Designing a minibinder against a DUF2141 domain-containing protein

The surface our binder covers is a stretch of beta strands, bordered by short helical turns and several loops, with a mixture of aromatic, aliphatic and acidic side chains. It belongs to our target, a DUF2141 domain-containing protein from Roseobacteraceae.

Here is the target's sequence: MTRFLTLAAVLTVLSSPASAEGLRLTIDGTRNSQGNILIAVFSEAKAYETLDFWQAEAFAAVPARPGSTAHAFPELTAGPYAVVLFHDENGDEDLNFNGGRPLEGIGVSGAGSPQDEPGFAEASVAPGNTKIHVFYGG

And here is our starting point, a helical minibinder of 84 residues: QRRRLERKLKRLRLAYNMTPAFVILRLLQRFMRERERRRRRRGRGGGSREEEEEAEAELERQIRRARRRAEEDLERKIREVLRQ

This is the structural model for those sequences.
Amino acid sequence: MTRFLTLAAVLTVLSSPASAEGLRLTIDGTRNSQGNILIAVFSEAKAYETLDFWQAEAFAAVPARPGSTAHAFPELTAGPYAVVLFHDENGDEDLNFNGGRPLEGIGVSGAGSPQDEPGFAEASVAPGNTKIHVFYGG
Amino acid sequence: QRRRLERKLKRLRLAYNMTPAFVILRLLQRFMRERERRRRRRGRGGGSREEEEEAEAELERQIRRARRRAEEDLERKIREVLRQ
């Protein structure tokens, strides 16, 4: 006597683990808590290789912490990405650096020493966890 | 509308702040490699103080040019954003 087919709509929630995690950075080697770490993320080889920060995919400024700092870009779910960061110790993001310190702290994904200049392929990382070391000049 | 403009301008500021730091890093790395090549080729007697002073002066000029170009690019980009 049952006349109804129950249409079970299977609601598949498309939850991508990559979307939930995004690009996650562990930034180590920071020598003090002064100022901020300025982060740029490139998704295109030419923009990265020419240092065209106007074409960067994402930016962040995060407070510096001695040793290790973490930051996430949950929206960066595709990749590949090349990451460039700079320890701005005076902390003002201003055009008027009291500009005596161009090498105070710089990191690039894929770089293992301060002399490394990785190309886009070598610098590329997928979404997920990536460690970047800050190198200071001197 | 104001918030969108403010976000665009903030992005330009961050791009401007990053540009000189990385350009200067590359200029310094090139300078150090060239300095090492000069020392190897000439041995002890070839690297005159005058030649080293001129290389340092050229590096300083390159750094000033890189900063000036970044400022000019920022001004141009700001005008472009304000035209929209």

Everything we conclude about binding, structures and outcomes alike, is computed rather than measured. We compare each design with the best one so far, which we call the template. At first that is the starting binder, which the prediction cannot place reliably on the target.

Design 1. We change aspartate 73 to tryptophan in the binder's second helix. With the template unplaced, Asp73 has no contacts we can trust. The design scores below the template and still finds no definite position, so contacts cannot tell us why trading a charge for a large ring hurts.

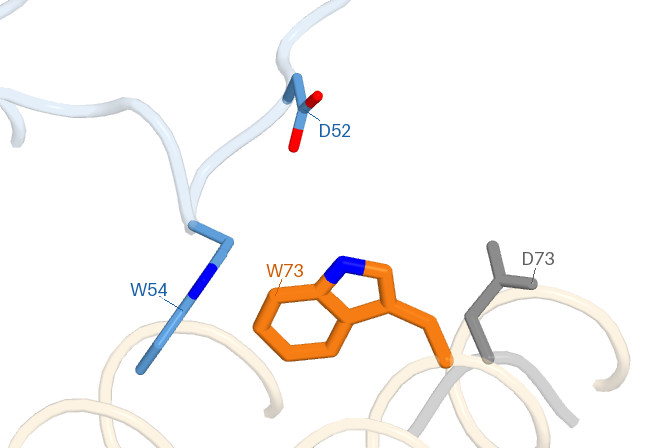
Aspartate 73 to tryptophan, with the old side chain in gray, the new one in orange, and target residues Asp52 and Trp54 in blue. Here and below, any dashes link polar atoms that lie close in one sampled model; some don't hold up in repeat predictions, and the text doesn't count them.

Design 2. In the first helix we change alanine 15 to proline, again with no known partners for the old residue. This design is predicted to bind worse, and its placement remains uncertain. Proline lacks the backbone amide hydrogen that a helix uses for hydrogen bonding, so it may disturb the binder's own fold.

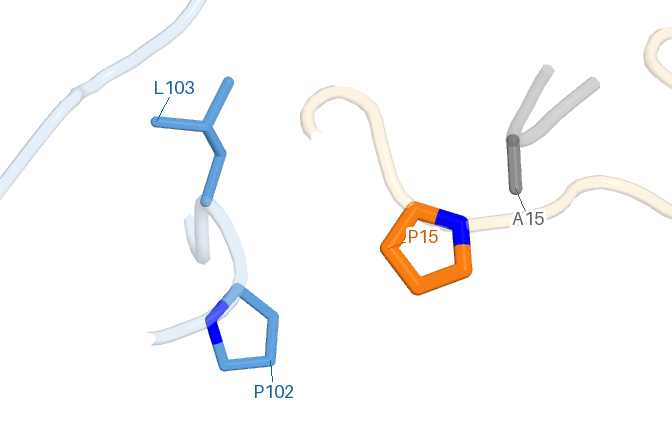
Alanine 15 to proline, with the old binder laid onto the new pose and target residues Pro102 and Leu103 drawn.

Design 3. Two replacements come together in the first helix, isoleucine 24 to phenylalanine and arginine 26 to aspartate. Neither old residue has dependable contacts. The pair scores below the template. No clear binding mode emerges, and we cannot separate the effect of the larger ring from that of the reversed charge.

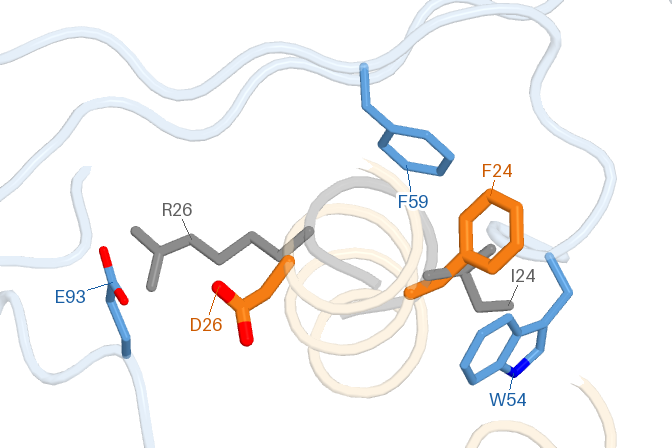
Isoleucine 24 to phenylalanine and arginine 26 to aspartate, with the old binder laid onto the new pose and target residues Trp54, Phe59 and Glu93 drawn.

Design 4. Further along that helix we change leucine 28 to histidine; Leu28 likewise has no established partner. The design is predicted to bind better and becomes the template. The binder now takes a definite position, with His28 resting against Phe97 and Gly100 in a target loop. A flat, partly polar ring plausibly suits an aromatic neighbor and the accessible backbone of a glycine.

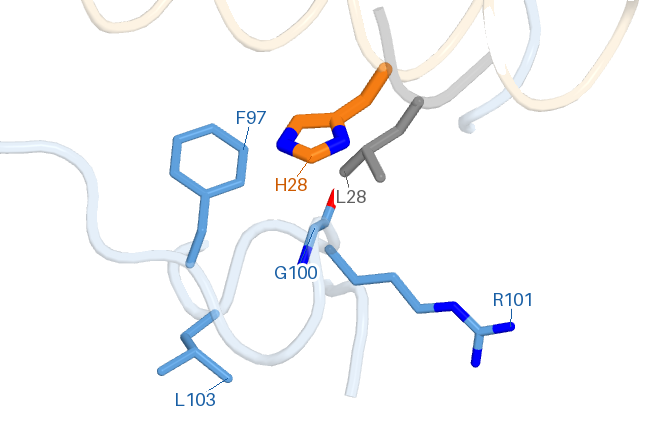
Leucine 28 to histidine, with target residues Phe97, Gly100, Arg101 and Leu103.

Design 5. Near the beginning of the first helix we change arginine 7 to glutamate. Arg7 makes no consistent contact with the target. The design scores about level with the template, which we keep. Glu7 finds no lasting partner either, probably explaining why the charge reversal matters so little.

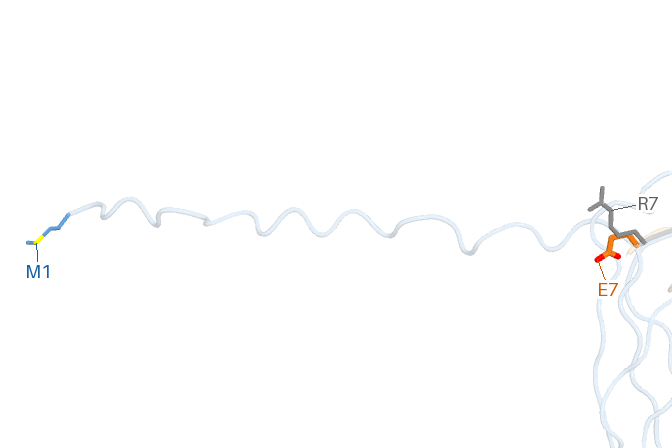
Arginine 7 to glutamate, with the target's Met1.

Design 6. We change glutamine 29 to arginine, at a first-helix position that lies against the target's Glu117. The design scores far above the template and takes its place. Arg29 forms a salt bridge with Glu117, leans on Gln115 and donates a hydrogen bond to the backbone of Pro114, all in one target loop. Its reach and positive charge seem well matched to a loop offering both a carboxylate and a backbone carbonyl.

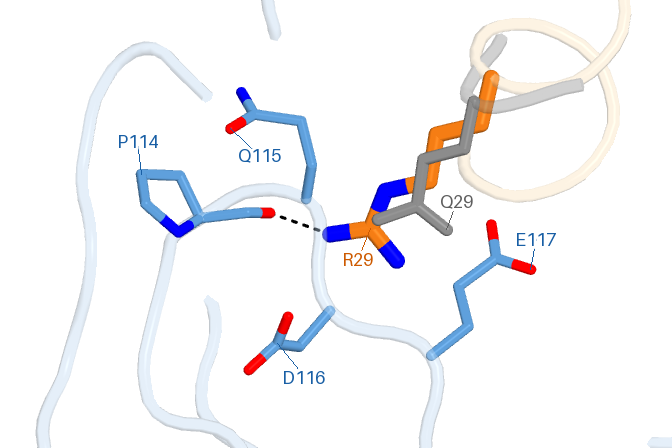
Glutamine 29 to arginine, with target residues Pro114, Gln115, Asp116 and Glu117.

Design 7. With His28 and Arg29 in the template, we change arginine 29 to tyrosine, replacing the side chain that meets the target's Pro114, Gln115 and Glu117. Predicted binding is worse. Tyr29 still hydrogen-bonds to the Pro114 backbone and lies against Pro114 and Gln115, but it no longer engages Glu117. That suggests the charge contributes something a hydrogen bond alone does not supply.

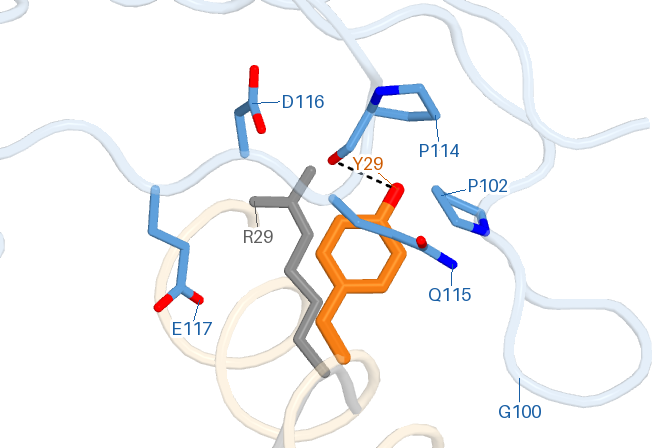
Arginine 29 to tyrosine, with target residues Gly100, Pro102 and Pro114 through Glu117.

Design 8. One helical turn earlier, we change arginine 26 to isoleucine. Arg26 hydrogen-bonds to the backbone of the target's Glu49 and lies along Leu51. This design falls far below the template. Ile26 only grazes the target's Leu51, Ile106 and Glu117. Elsewhere, binder Arg29 reaches target Ile106 and binder Arg30 pairs with Glu117, but binder Arg11 loses its hydrogen bond to target Ala56, and binder Met18 leaves target Val84 and Phe86. Removing a long polar anchor apparently lets the whole helix shift.

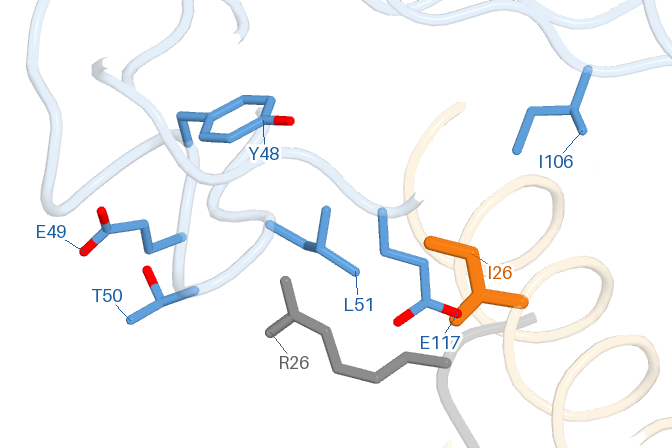
Arginine 26 to isoleucine, with target residues Tyr48 through Leu51, Ile106 and Glu117.

Design 9. We combine alanine 15 to leucine with arginine 29 to leucine. Ala15 sits against the target's Phe53, Trp54 and Phe59, while Arg29 holds the loop bearing Glu117. The design is predicted to bind far worse, and it can no longer be placed reliably. Crowding at position 15 and the lost charge at 29 are both reasonable suspects, which this pair cannot distinguish.

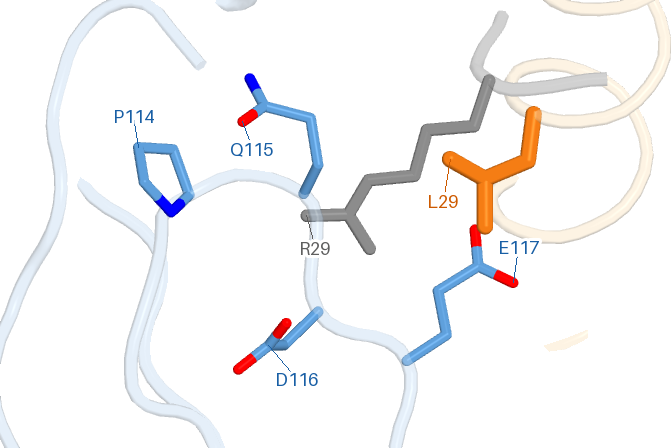
Arginine 29 to leucine, with the variant laid onto the earlier design's pose and target residues Pro114 through Glu117 drawn.

Design 10. Next we change alanine 15 to lysine, where the alanine's methyl group meets those same aromatic rings. The result scores far below the template. Of that cluster, Lys15 touches only Phe59. The binder's Asp73 and Leu74 also come away from target Trp54, and its Arg11 loses the hydrogen bond to target Ala56. A long, charged side chain probably cannot fit this snug, nonpolar site and pushes the surfaces apart.

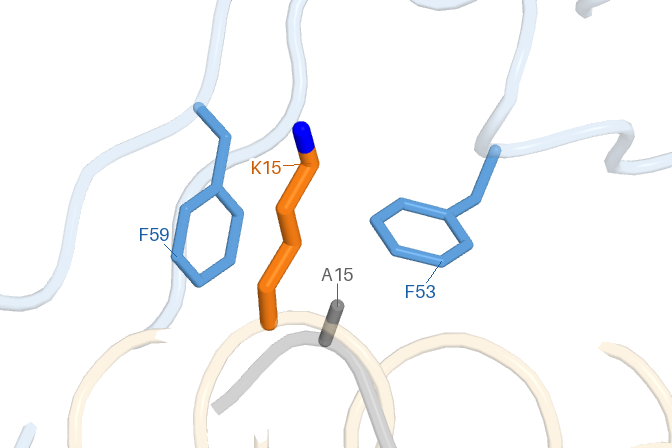
Alanine 15 to lysine, with the old binder laid onto the new pose and target residues Phe53 and Phe59 drawn.

Design 11. Next door, we change leucine 14 to histidine. Leu14 rests on the target's Phe59, in a strand. Predicted binding is about unchanged, and the template stays. His14 keeps Phe59 and extends to the target's Ala60 and Ala61, while binder Phe22 loses touch with target Ile106. The gains and the loss may roughly cancel.

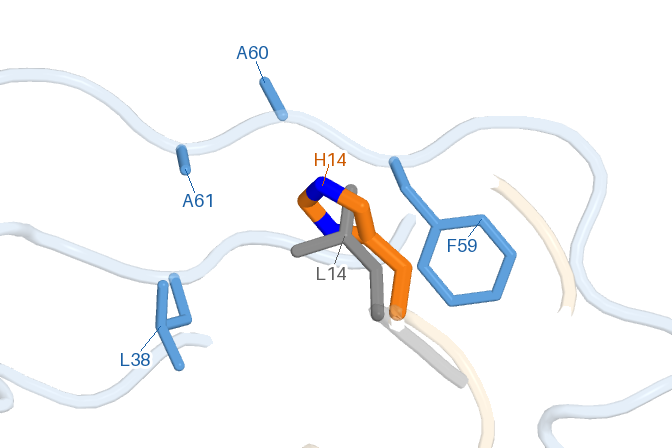
Leucine 14 to histidine, with target residues Leu38, Phe59, Ala60 and Ala61.

Design 12. We pair arginine 11 to isoleucine with alanine 15 to proline. Arg11 hydrogen-bonds to the target's Ala56 backbone and lies over Phe59; Ala15 faces the aromatic cluster a turn away. The design scores far below the template. Ile11 has no persistent contact, whereas Pro15 still meets the target's Phe53, Trp54 and Phe59. The missing arginine anchor could be responsible, as could proline's strain on the helix, or both.

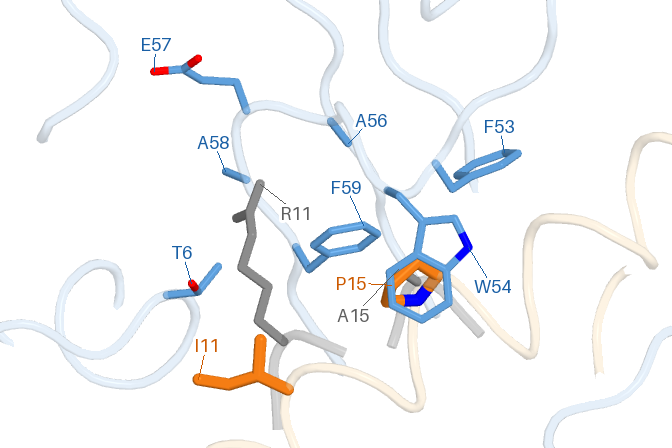
Arginine 11 to isoleucine and alanine 15 to proline, with target residues including Phe53, Trp54, Ala56 and Phe59.

Design 13. Midway along the first helix we change asparagine 17 to threonine and methionine 18 to phenylalanine. Asn17 hydrogen-bonds to the target's Glu93. Met18 lies in a hydrophobic patch formed by target Leu38, Ile39, Ala40, Phe53, Phe59, Val84 and Phe86. The design scores about even with the template and is not carried forward. Thr17 touches Glu93 and Phe86 without the hydrogen bond. Phe18 keeps methionine's partners and adds target Leu85, but binder Ala21 loses Phe86 and binder Phe22 loses Leu85. The patch seems to accept a ring, with contacts redistributed among neighbors for no net gain.

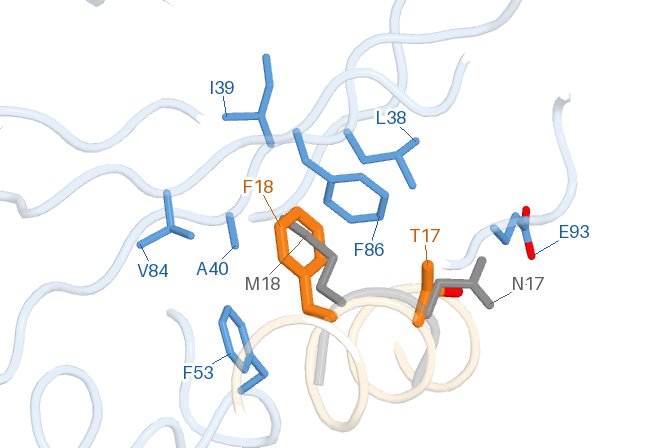
Asparagine 17 to threonine and methionine 18 to phenylalanine, with target residues including Leu38, Phe53, Val84, Phe86 and Glu93.

Design 14. We combine arginine 11 to isoleucine with valine 23 to isoleucine, both in the first helix. Arg11 engages the target's Ala56 and Phe59, and Val23 touches its Leu51. Predicted binding is far worse, and the binder has no trustworthy placement. Both designs containing Ile11 fare badly, which casts suspicion on losing the arginine, although neither tests that replacement alone.

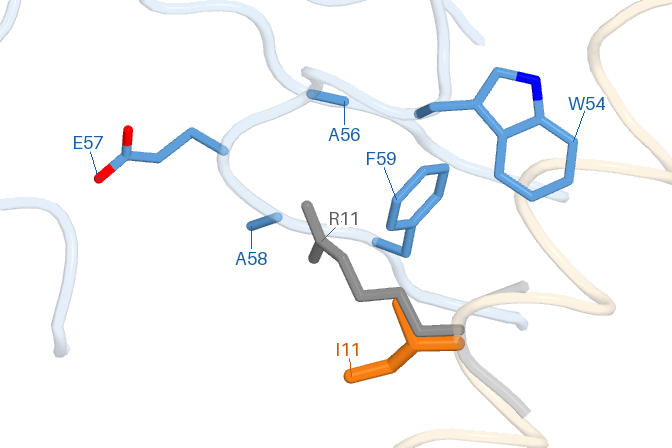
Arginine 11 to isoleucine, with target residues Trp54 and Ala56 through Phe59.

Design 15. Now we change alanine 15 to leucine by itself, facing the target's Phe53, Trp54 and Phe59. It scores far below the template, and the binder again loses its defined position. This replacement is therefore enough to cause the kind of collapse seen in design 9. Since greasy leucine and charged lysine both do poorly here, size is the likely problem.

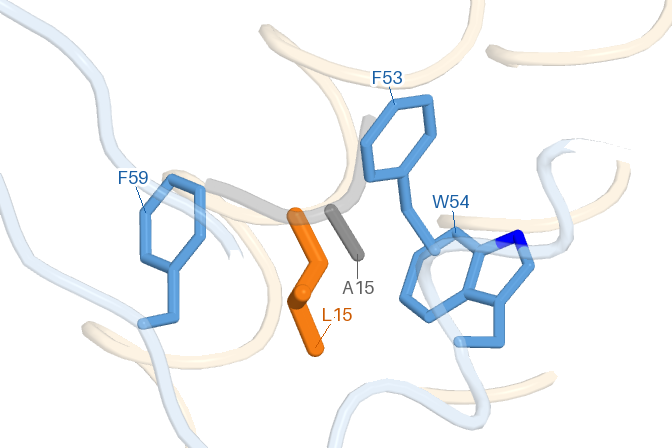
Alanine 15 to leucine, with target residues Phe53, Trp54 and Phe59.

Design 16. We make one replacement in each helix, asparagine 17 to alanine and leucine 74 to tyrosine. Asn17 hydrogen-bonds to the target's Glu93, and Leu74 leans on its Trp54. The design is predicted to bind better and becomes the template. Ala17 still touches Glu93, without the hydrogen bond, and Tyr74 stays against Trp54. Binder Arg11 gains a hydrogen bond to the backbone of target Glu57, and binder Leu14 now reaches target Ala60 and Ala61. Small, helix-favoring alanine may let the first helix settle closer, and tyrosine may give Trp54 a broader partner, but we cannot credit either separately.

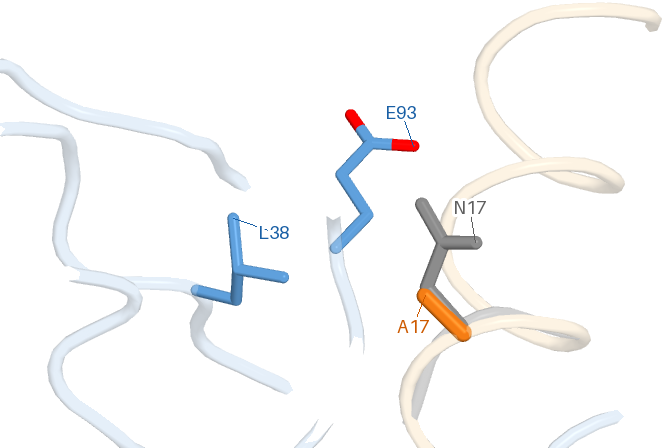
Asparagine 17 to alanine, with target residues Leu38 and Glu93.

Design 16 is the best overall. It scores far above the starting binder, and its interface is predicted with confidence. It carries four replacements: asparagine 17 to alanine, leucine 28 to histidine, glutamine 29 to arginine and leucine 74 to tyrosine.

Here is its sequence: QRRRLERKLKRLRLAYAMTPAFVILRLHRRFMRERERRRRRRGRGGGSREEEEEAEAELERQIRRARRRAEEDYERKIREVLRQ

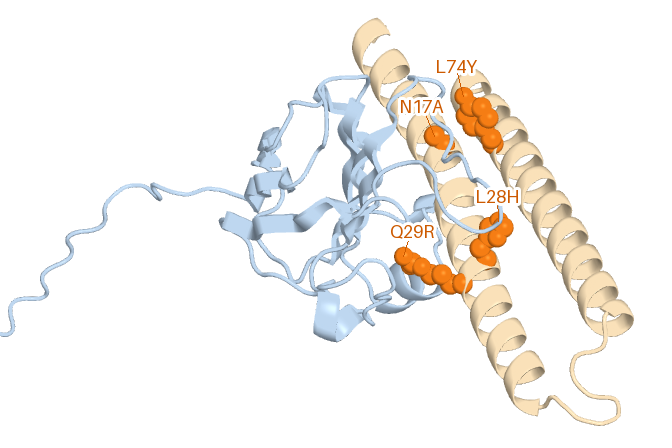
The whole final complex, with the target in pale blue, the binder in pale orange and the side chains that differ from the start as orange spheres.

So what does this target want from a binder? The predictions favor a helix with a hydrophobic middle laid across the target's strands. The binder's Met18 and Phe22 form that middle, with Ala21, Val23, Ile24 and Leu25 extending it toward the target's Leu51, Leu95, Phe97 and Pro102. Position 15 is best kept as a small alanine against the target's Phe53, Trp54 and Phe59. There appears to be more freedom at position 14, which accepts histidine, and at 18, which accepts phenylalanine, at least alongside Thr17.

Around that middle, the predictions favor arginines that reach the target's backbone: Arg11 to Ala56 and Glu57, Arg26 to Glu49, and Arg29 to Pro114. A positive charge seems to suit position 29, although its salt bridge with target Glu117 is not evident in the final model. Histidine is favored at 28, beside the target's Phe97 and Gly100, and Ala17 and Tyr74 are favored as a pair. The binder's second helix covers target Trp54 with Asp73, Tyr74 and Lys77. Binder Arg13 and Arg67 form modelled salt bridges with target Glu93 and Asp94, though no replacement tests them.

The predictions argue against bulk or proline at position 15, against giving up the arginines at 26 and 29 for hydrophobic or aromatic side chains and, less certainly, against losing the arginine at 11.